Reading a minibinder against Matrilin 4

The starting design is a 94-residue minibinder of three helices, lying along a helical stretch of Matrilin 4 from Onchocerca ochengi.

Target sequence: LPGFAELADNLKNTEKKLEELTSARDSEVKCLQILVDEKVEEIERLNKELQKVLKFKNQMMQMMNEI

Starting design: SAAARRALRRRLLARFRSELEDFLEEVEGAFEFVDREIRRLQRLARDAGPLFREIIEEAGDRLLRSGRSLRRSKDDFVRELDSGELARFERALQ

In silico complex, binder last:
Amino acid sequence: LPGFAELADNLKNTEKKLEELTSARDSEVKCLQILVDEKVEEIERLNKELQKVLKFKNQMMQMMNEI
Amino acid sequence: SAAARRALRRRLLARFRSELEDFLEEVEGAFEFVDREIRRLQRLARDAGPLFREIIEEAGDRLLRSGRSLRRSKDDFVRELDSGELARFERALQ
């Protein structure tokens, strides 16, 4: 009977440690996803800038023909 | 005067070329960043358990797709610049 109480305590402590490890992993996953999201957004910004530069090139060509 | 207009055109074109070079360097930096991050994610995935590995691989796929989209856009942009219109205009100014 005392041995069963000790085993039950050990299982409870093991479950608590597993929960702590899971929480740390979830935080790591969130940090990874945030980092990737920030970099994807930077790449999308560069895509938008490419379109703006092309539009500026066309405007500049038109202006040079008129002057 | 015609000479003043040619001089103005030459200055505008030089400015555009300089800004374009700076911008294209930034785009090339993004490709280098994608390569570095993919290698980092691959190393992280090697040591990860199956569930975490799946998450890392999904993140890597998102980054790869974005990088390929930017490369396609840059290649199309460069192709348009190399169509010769700007180069012909430049030669006409000389």

The binder's helices 1 and 2 run beside the target, meeting nonpolar residues such as its L32, I43, L46 and L50, while helix 3 covers its M61 and M64. Binder E26 and R62 form salt bridges with target R45 and D37, respectively. All structures and binding effects here are computed, and none has been tested by experiment. Each round mutates the best design so far, called the working design.

Round 1. Would A30V/E37I leave the binder gripping the target any differently from the starting design? Prediction: yes, more strongly. On helix 1, A30 only grazes target L46, whereas valine packs against E42, I43 and L46, plausibly filling spare room. I37 sheds a charge but only brushes target L35, V36 and K39. Neither mutation is tried alone, and both enter the working design.

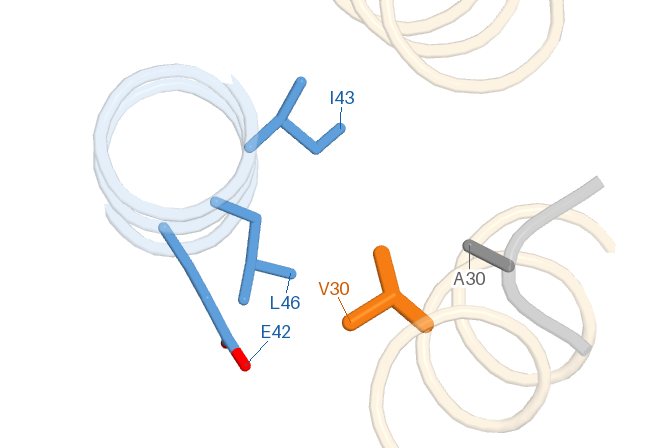
A30V beside target E42, I43 and L46, with the old side chain gray, the new one orange and target residues blue. Here and below, any dashes link polar atoms that lie close in one sampled model; the text goes by what most predictions agree on, which may be fewer bonds.

Round 2. What's the binding verdict on L70A/L86A? Prediction: unfavorable, with far weaker binding. L70 on helix 2 rests against target I43 and L46, and L86 on helix 3 against target M61. With both cut back, no reliable bound arrangement emerges, perhaps because alanine leaves these greasy patches uncovered. The leucines stay.

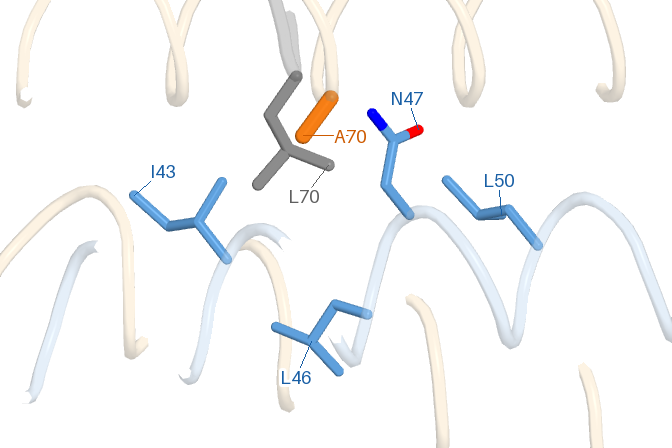
L70A with target I43, L46, N47 and L50.

Round 3. Would E26I/V30H hurt how this binder sticks to the target? Prediction: yes, it should hurt. On helix 1, I26 escapes the like charges of target E42 and E49 but gives up the R45 salt bridge and L46 packing. H30 hydrogen-bonds to target K39 and E42 yet loses I43. The new polar contacts apparently cannot repay these losses, and the pair is dropped.

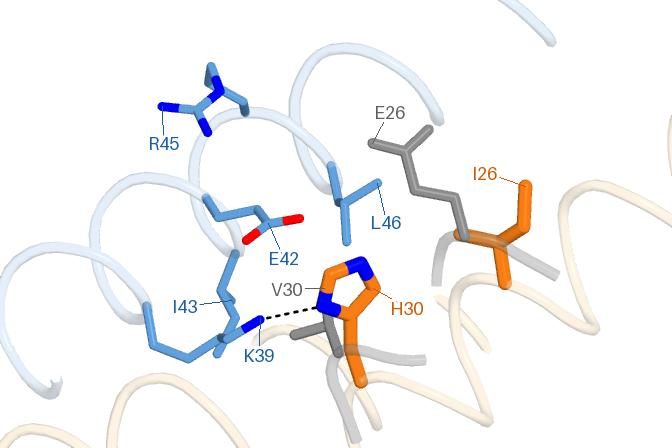
V30H and E26I with target K39, E42, I43, R45 and L46.

Round 4. Would L13V/R62L change binding relative to the working design? Prediction: yes, it weakens. Position 13 on helix 1 touches target M64 either way. On helix 2, L62 trades the salt bridge to target D37 for packing on V40. Leaving that acid without its partner is the likelier cost, and neither mutation is kept.

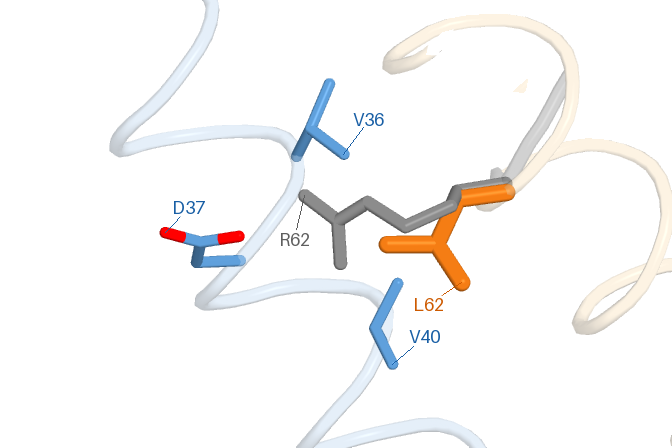
R62L with target V36, D37 and V40.

Round 5. What's the verdict on R9K/L86F? Prediction: favorable, with stronger binding. K9 on helix 1 keeps arginine's packing and backbone hydrogen bonds with target M64 and I67. On helix 3, leucine reaches only target M61, while phenylalanine spreads over K57, M60 and M61. Flexible methionines mold well around a ring, which may explain the gain, though the pair is judged together. Both are carried forward.

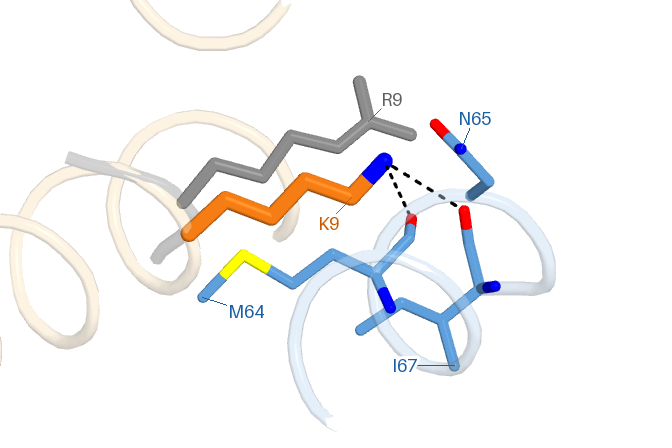
R9K with target M64, N65 and I67.

Round 6. Would I55R/F77T hurt the binder's hold? Prediction: no, it should actually help. On helix 2, I55 hardly reaches target Q33, but arginine hydrogen-bonds to it, packs on V29 and forms a salt bridge with target D26. The smaller T77 keeps target L50 and L54 and releases V53, which binder F23 now touches. The added polar contacts are a plausible source of the gain. Both mutations join the working design.

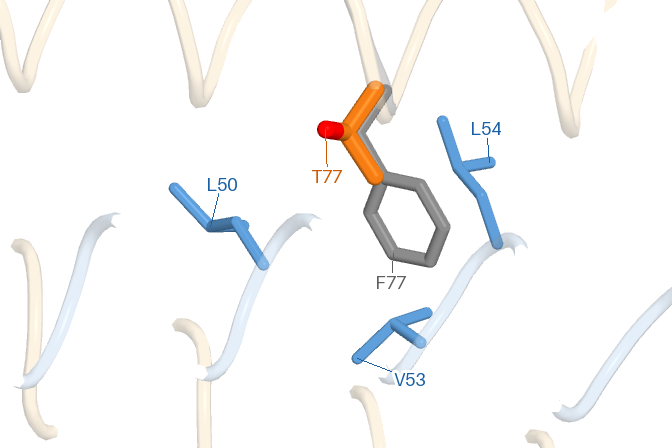
F77T with target L50, V53 and L54.

Round 7. Would L41W/E85I make the binder hold on any differently? Prediction: yes, far more weakly. L41 on helix 1 sits against target L32, and E85 on helix 3 against target M61. After mutation the model finds no convincing placement. Tryptophan may be too bulky here, but there are no new contacts to settle the cause. The pair is discarded.

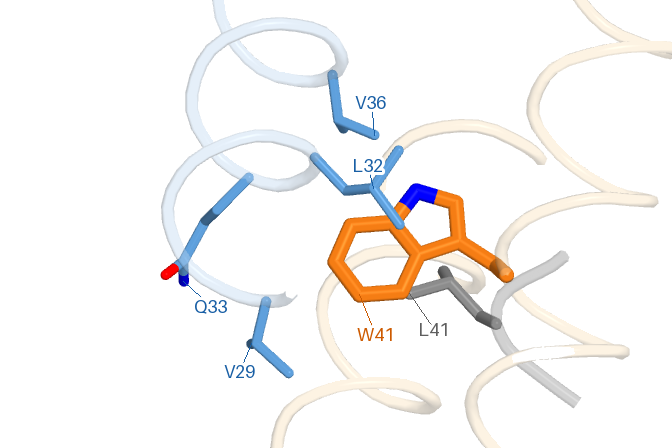
L41W with target V29, L32, Q33 and V36.

Round 8. How does binding fare with F16I/F86Y? Prediction: no real change. On helix 1, I16 keeps target F56 and adds K57 but loses V53 and M60. Y86 on helix 3 withdraws to a glancing touch on target M61. New packing by binder R15, E19 and L20 may compensate. The working design keeps both phenylalanines.

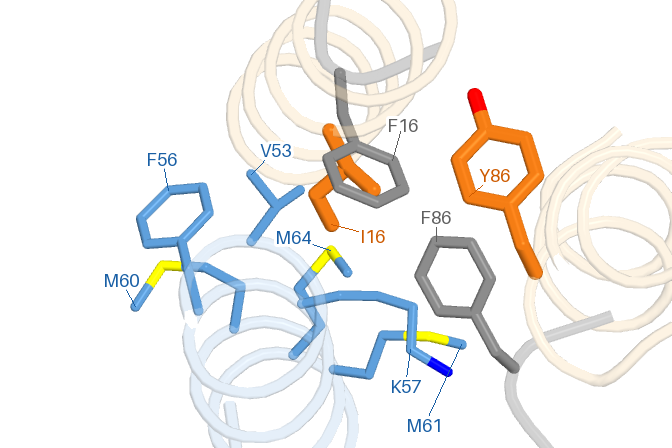
F16I and F86Y with target V53, F56, K57, M60, M61 and M64.

Round 9. Would L12I/R40K hurt binding? Prediction: no, likely no real effect. On helix 1, I12 stays nonpolar and adds target M60 to its M64 contact, while K40 loses arginine's contact with target L32. These modest shifts may cancel, or simply matter little. Neither is adopted.

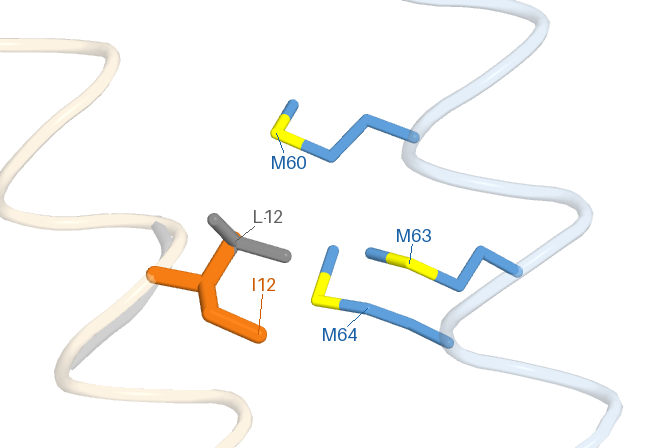
L12I with target M60, M63 and M64.

Round 10. Would L44F/L70D leave binding any different? Prediction: yes, far weaker. L44 on helix 1 lies against target R25, E28 and V29, and L70 on helix 2 against target I43, L46 and N47. The mutant yields no dependable complex. Burying aspartate against nonpolar side chains would be costly, though the larger F44 may contribute. Both leucines are retained.

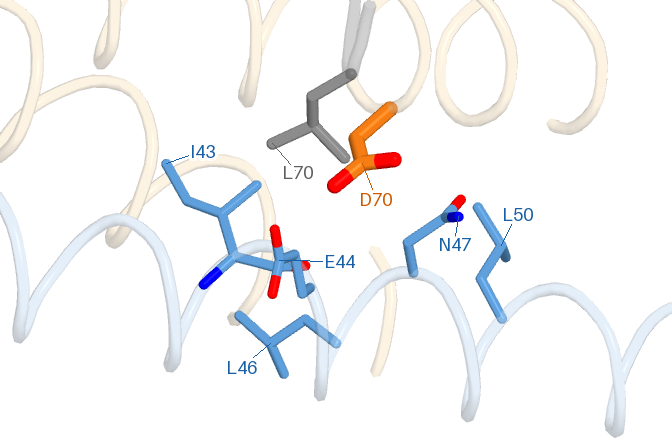
L70D with target I43, E44, L46, N47 and L50.

Round 11. What's the binding verdict on L8M/L44V? Prediction: indifferent, with no real change. On helix 1, position 8 only skims target I67 with either side chain. V44 keeps target E28 and exchanges R25 and V29 for L32, so a smaller nonpolar residue seems to find adequate packing. The working design stands.

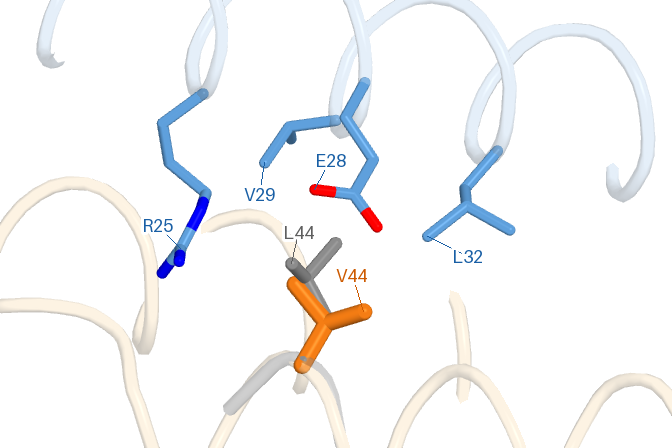
L44V with target R25, E28, V29 and L32.

Round 12. Would K9V/L12V loosen the binder's grip? Prediction: no, probably no real effect. On helix 1, V9 still touches target M64 but loses I67 and the backbone hydrogen bonds. V12 shifts from target M64 to F56 and M60. Those bonds at the target's tip appear dispensable, perhaps because water competes for them. The pair is not kept.

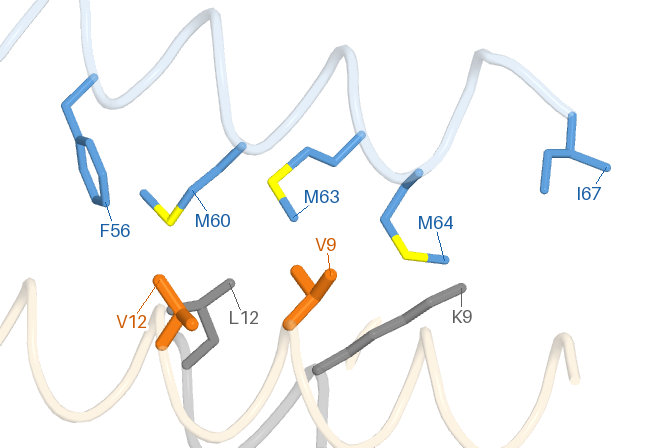
K9V and L12V with target F56, M60, M63, M64 and I67.

Round 13. Would R62G/F86W bind any differently from the working design? Prediction: yes, more weakly. W86 on helix 3 covers the same target K57, M60 and M61 as phenylalanine. G62 loses the salt bridge to target D37, and glycine may also loosen helix 2. The echo of round 4 points toward the missing arginine, without isolating it. Both mutations are set aside.

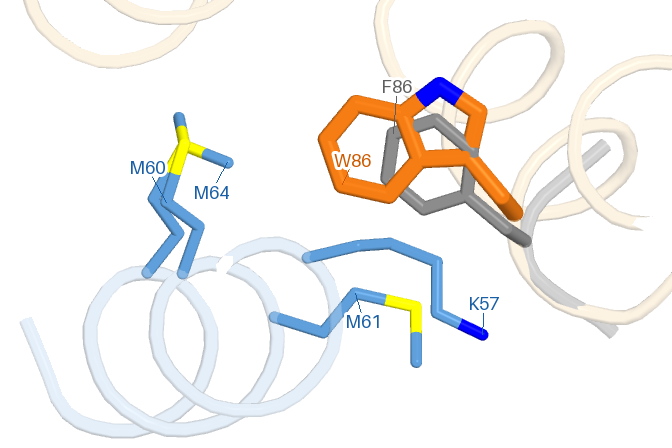
F86W with target K57, M60, M61 and M64.

Round 14. What's the verdict on R40Y/L63Y? Prediction: unfavorable, with weaker binding. Y40 on helix 1 lets go of target L32, although a similar loss is tolerated in round 9. On helix 2, Y63 keeps target K39 but moves from V36 to V40 and I43, while binder V30 loses I43. The ring may be crowding its neighbor. Neither tyrosine is retained.

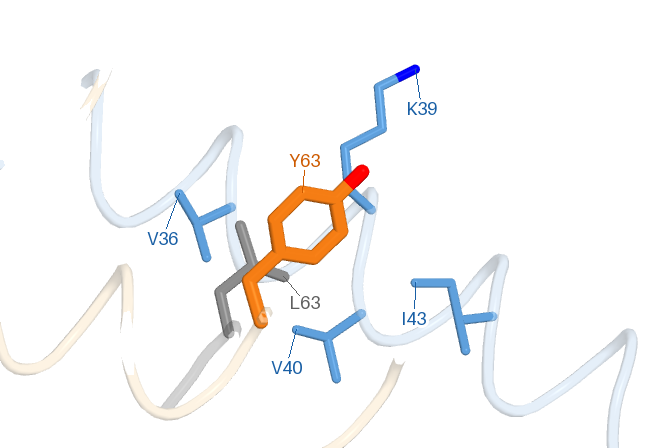
L63Y with target V36, K39, V40 and I43.

Round 15. Would L63I/S66Y hurt how the binder sticks? Prediction: no, likely no real effect. On helix 2, I63 preserves leucine's contacts with target V36 and K39. Y66 keeps serine's V40 and I43 and extends to target E44, but binder A59 loses target V36 and L70 loses N47. The extra bulk seems to redistribute packing without improving it, and the working design is unchanged.

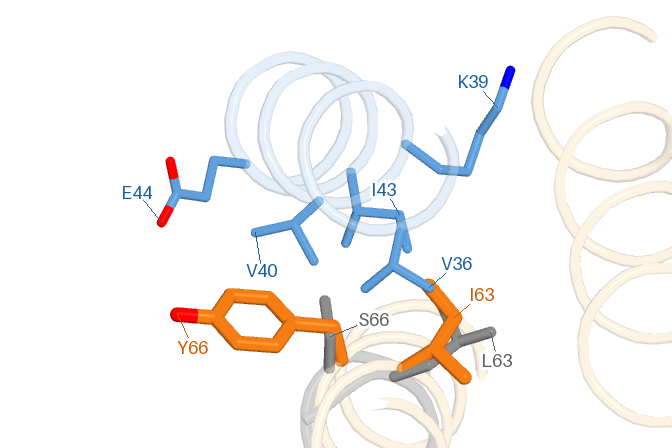
L63I and S66Y with target V36, K39, V40, I43 and E44.

Round 16. Would F23Y/S69E alter the binder's hold? Prediction: no, essentially not. Y23 on helix 1 keeps target L46, E49 and L50, loses V53, and hydrogen-bonds to the L46 backbone. E69 on helix 2 forfeits serine's hydrogen bond to target N47. Gains and losses may balance, and neither mutation goes forward.

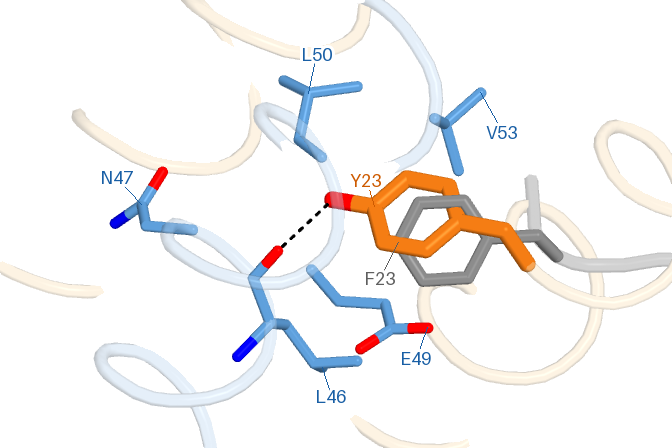
F23Y with target L46, N47, E49, L50 and V53.

Round 17. What's the binding verdict on L13M/E26D? Prediction: indifferent, with binding much the same. On helix 1, M13 keeps target M60 but releases M64. The shorter D26 leaves target L46 and also retreats from the like charge of E42, so relief from repulsion may offset lost packing. The pair is passed over.

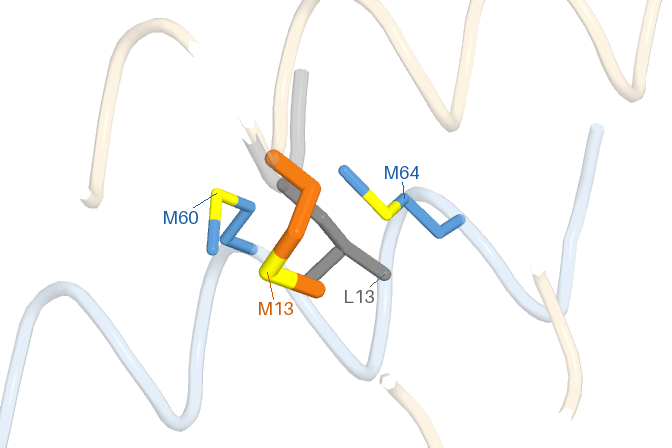
L13M with target M60 and M64.

Round 18. Would F33R/L70K hurt binding? Prediction: yes, badly. On helix 1, R33 replaces packing on target K39 with a like-charge encounter, though it forms a salt bridge with E42. On helix 2, K70 pairs with target E44 and keeps I43 and N47, but abandons L46. Salt bridges seem poor substitutes for nonpolar cover here, and both mutations are rejected.

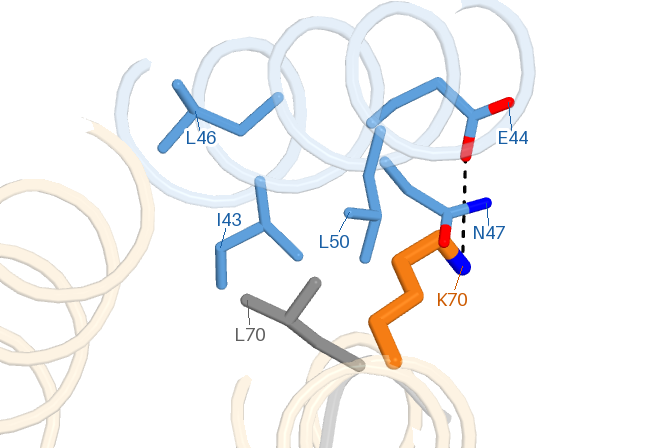
L70K with target I43, E44, L46, N47 and L50.

Round 19. Would L70H/F86Y bind any differently from the working design? Prediction: yes, more weakly. H70 on helix 2 keeps target I43, L46 and N47, even hydrogen-bonding to N47. Y86 on helix 3 holds target M60 and M61 but loses K57. Since F86Y is tolerated in round 8, albeit with another partner, suspicion falls on the polar histidine against nonpolar neighbors. The pair is dropped.

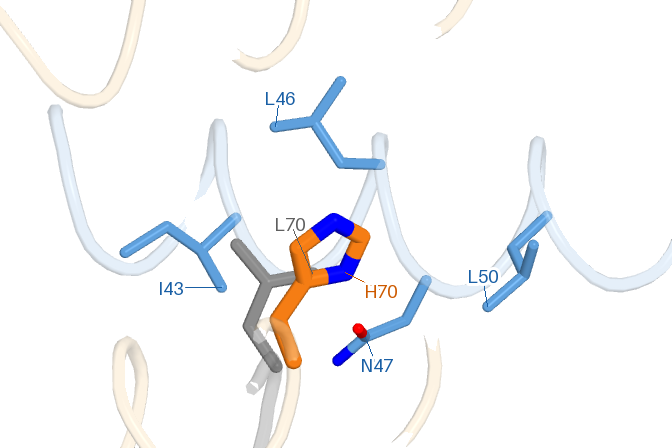
L70H with target I43, L46, N47 and L50.

The best design overall is the one from round 6, carrying R9K/A30V/E37I/I55R/F77T/L86F. It is predicted to bind far more strongly than the start, with a confidently modeled interface.

Final design: SAAARRALKRRLLARFRSELEDFLEEVEGVFEFVDRIIRRLQRLARDAGPLFRERIEEAGDRLLRSGRSLRRSKDDTVRELDSGEFARFERALQ

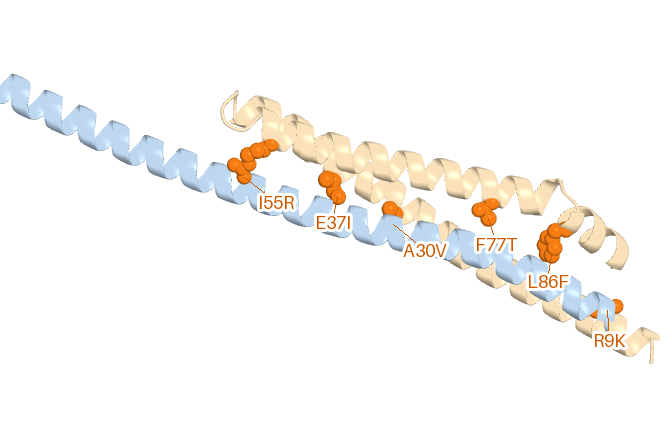
The whole final complex, with the target pale blue, the binder pale orange and side chains that differ from the start as orange spheres.

What does this target want from a binder? With mutations always paired, the lessons are inferences, but the predictions favor close nonpolar cover along its helix. At the center, that means binder L70 and V30 against target I43 and L46; every design replacing L70 fares worse. Near the target's methionines, they favor an aromatic residue such as F86, and toward the other end, moderately sized aliphatic residues at binder positions 41 and 63. They also favor arginines at binder positions 55 and 62, paired with target D26 and D37. Binder positions 8, 9 and 12 look forgiving, and 77 needs no ring. The predictions argue against a small, polar or charged residue at 70, histidine at 30, bulky rings at 41 or 63, and leaving target D37 without its partner.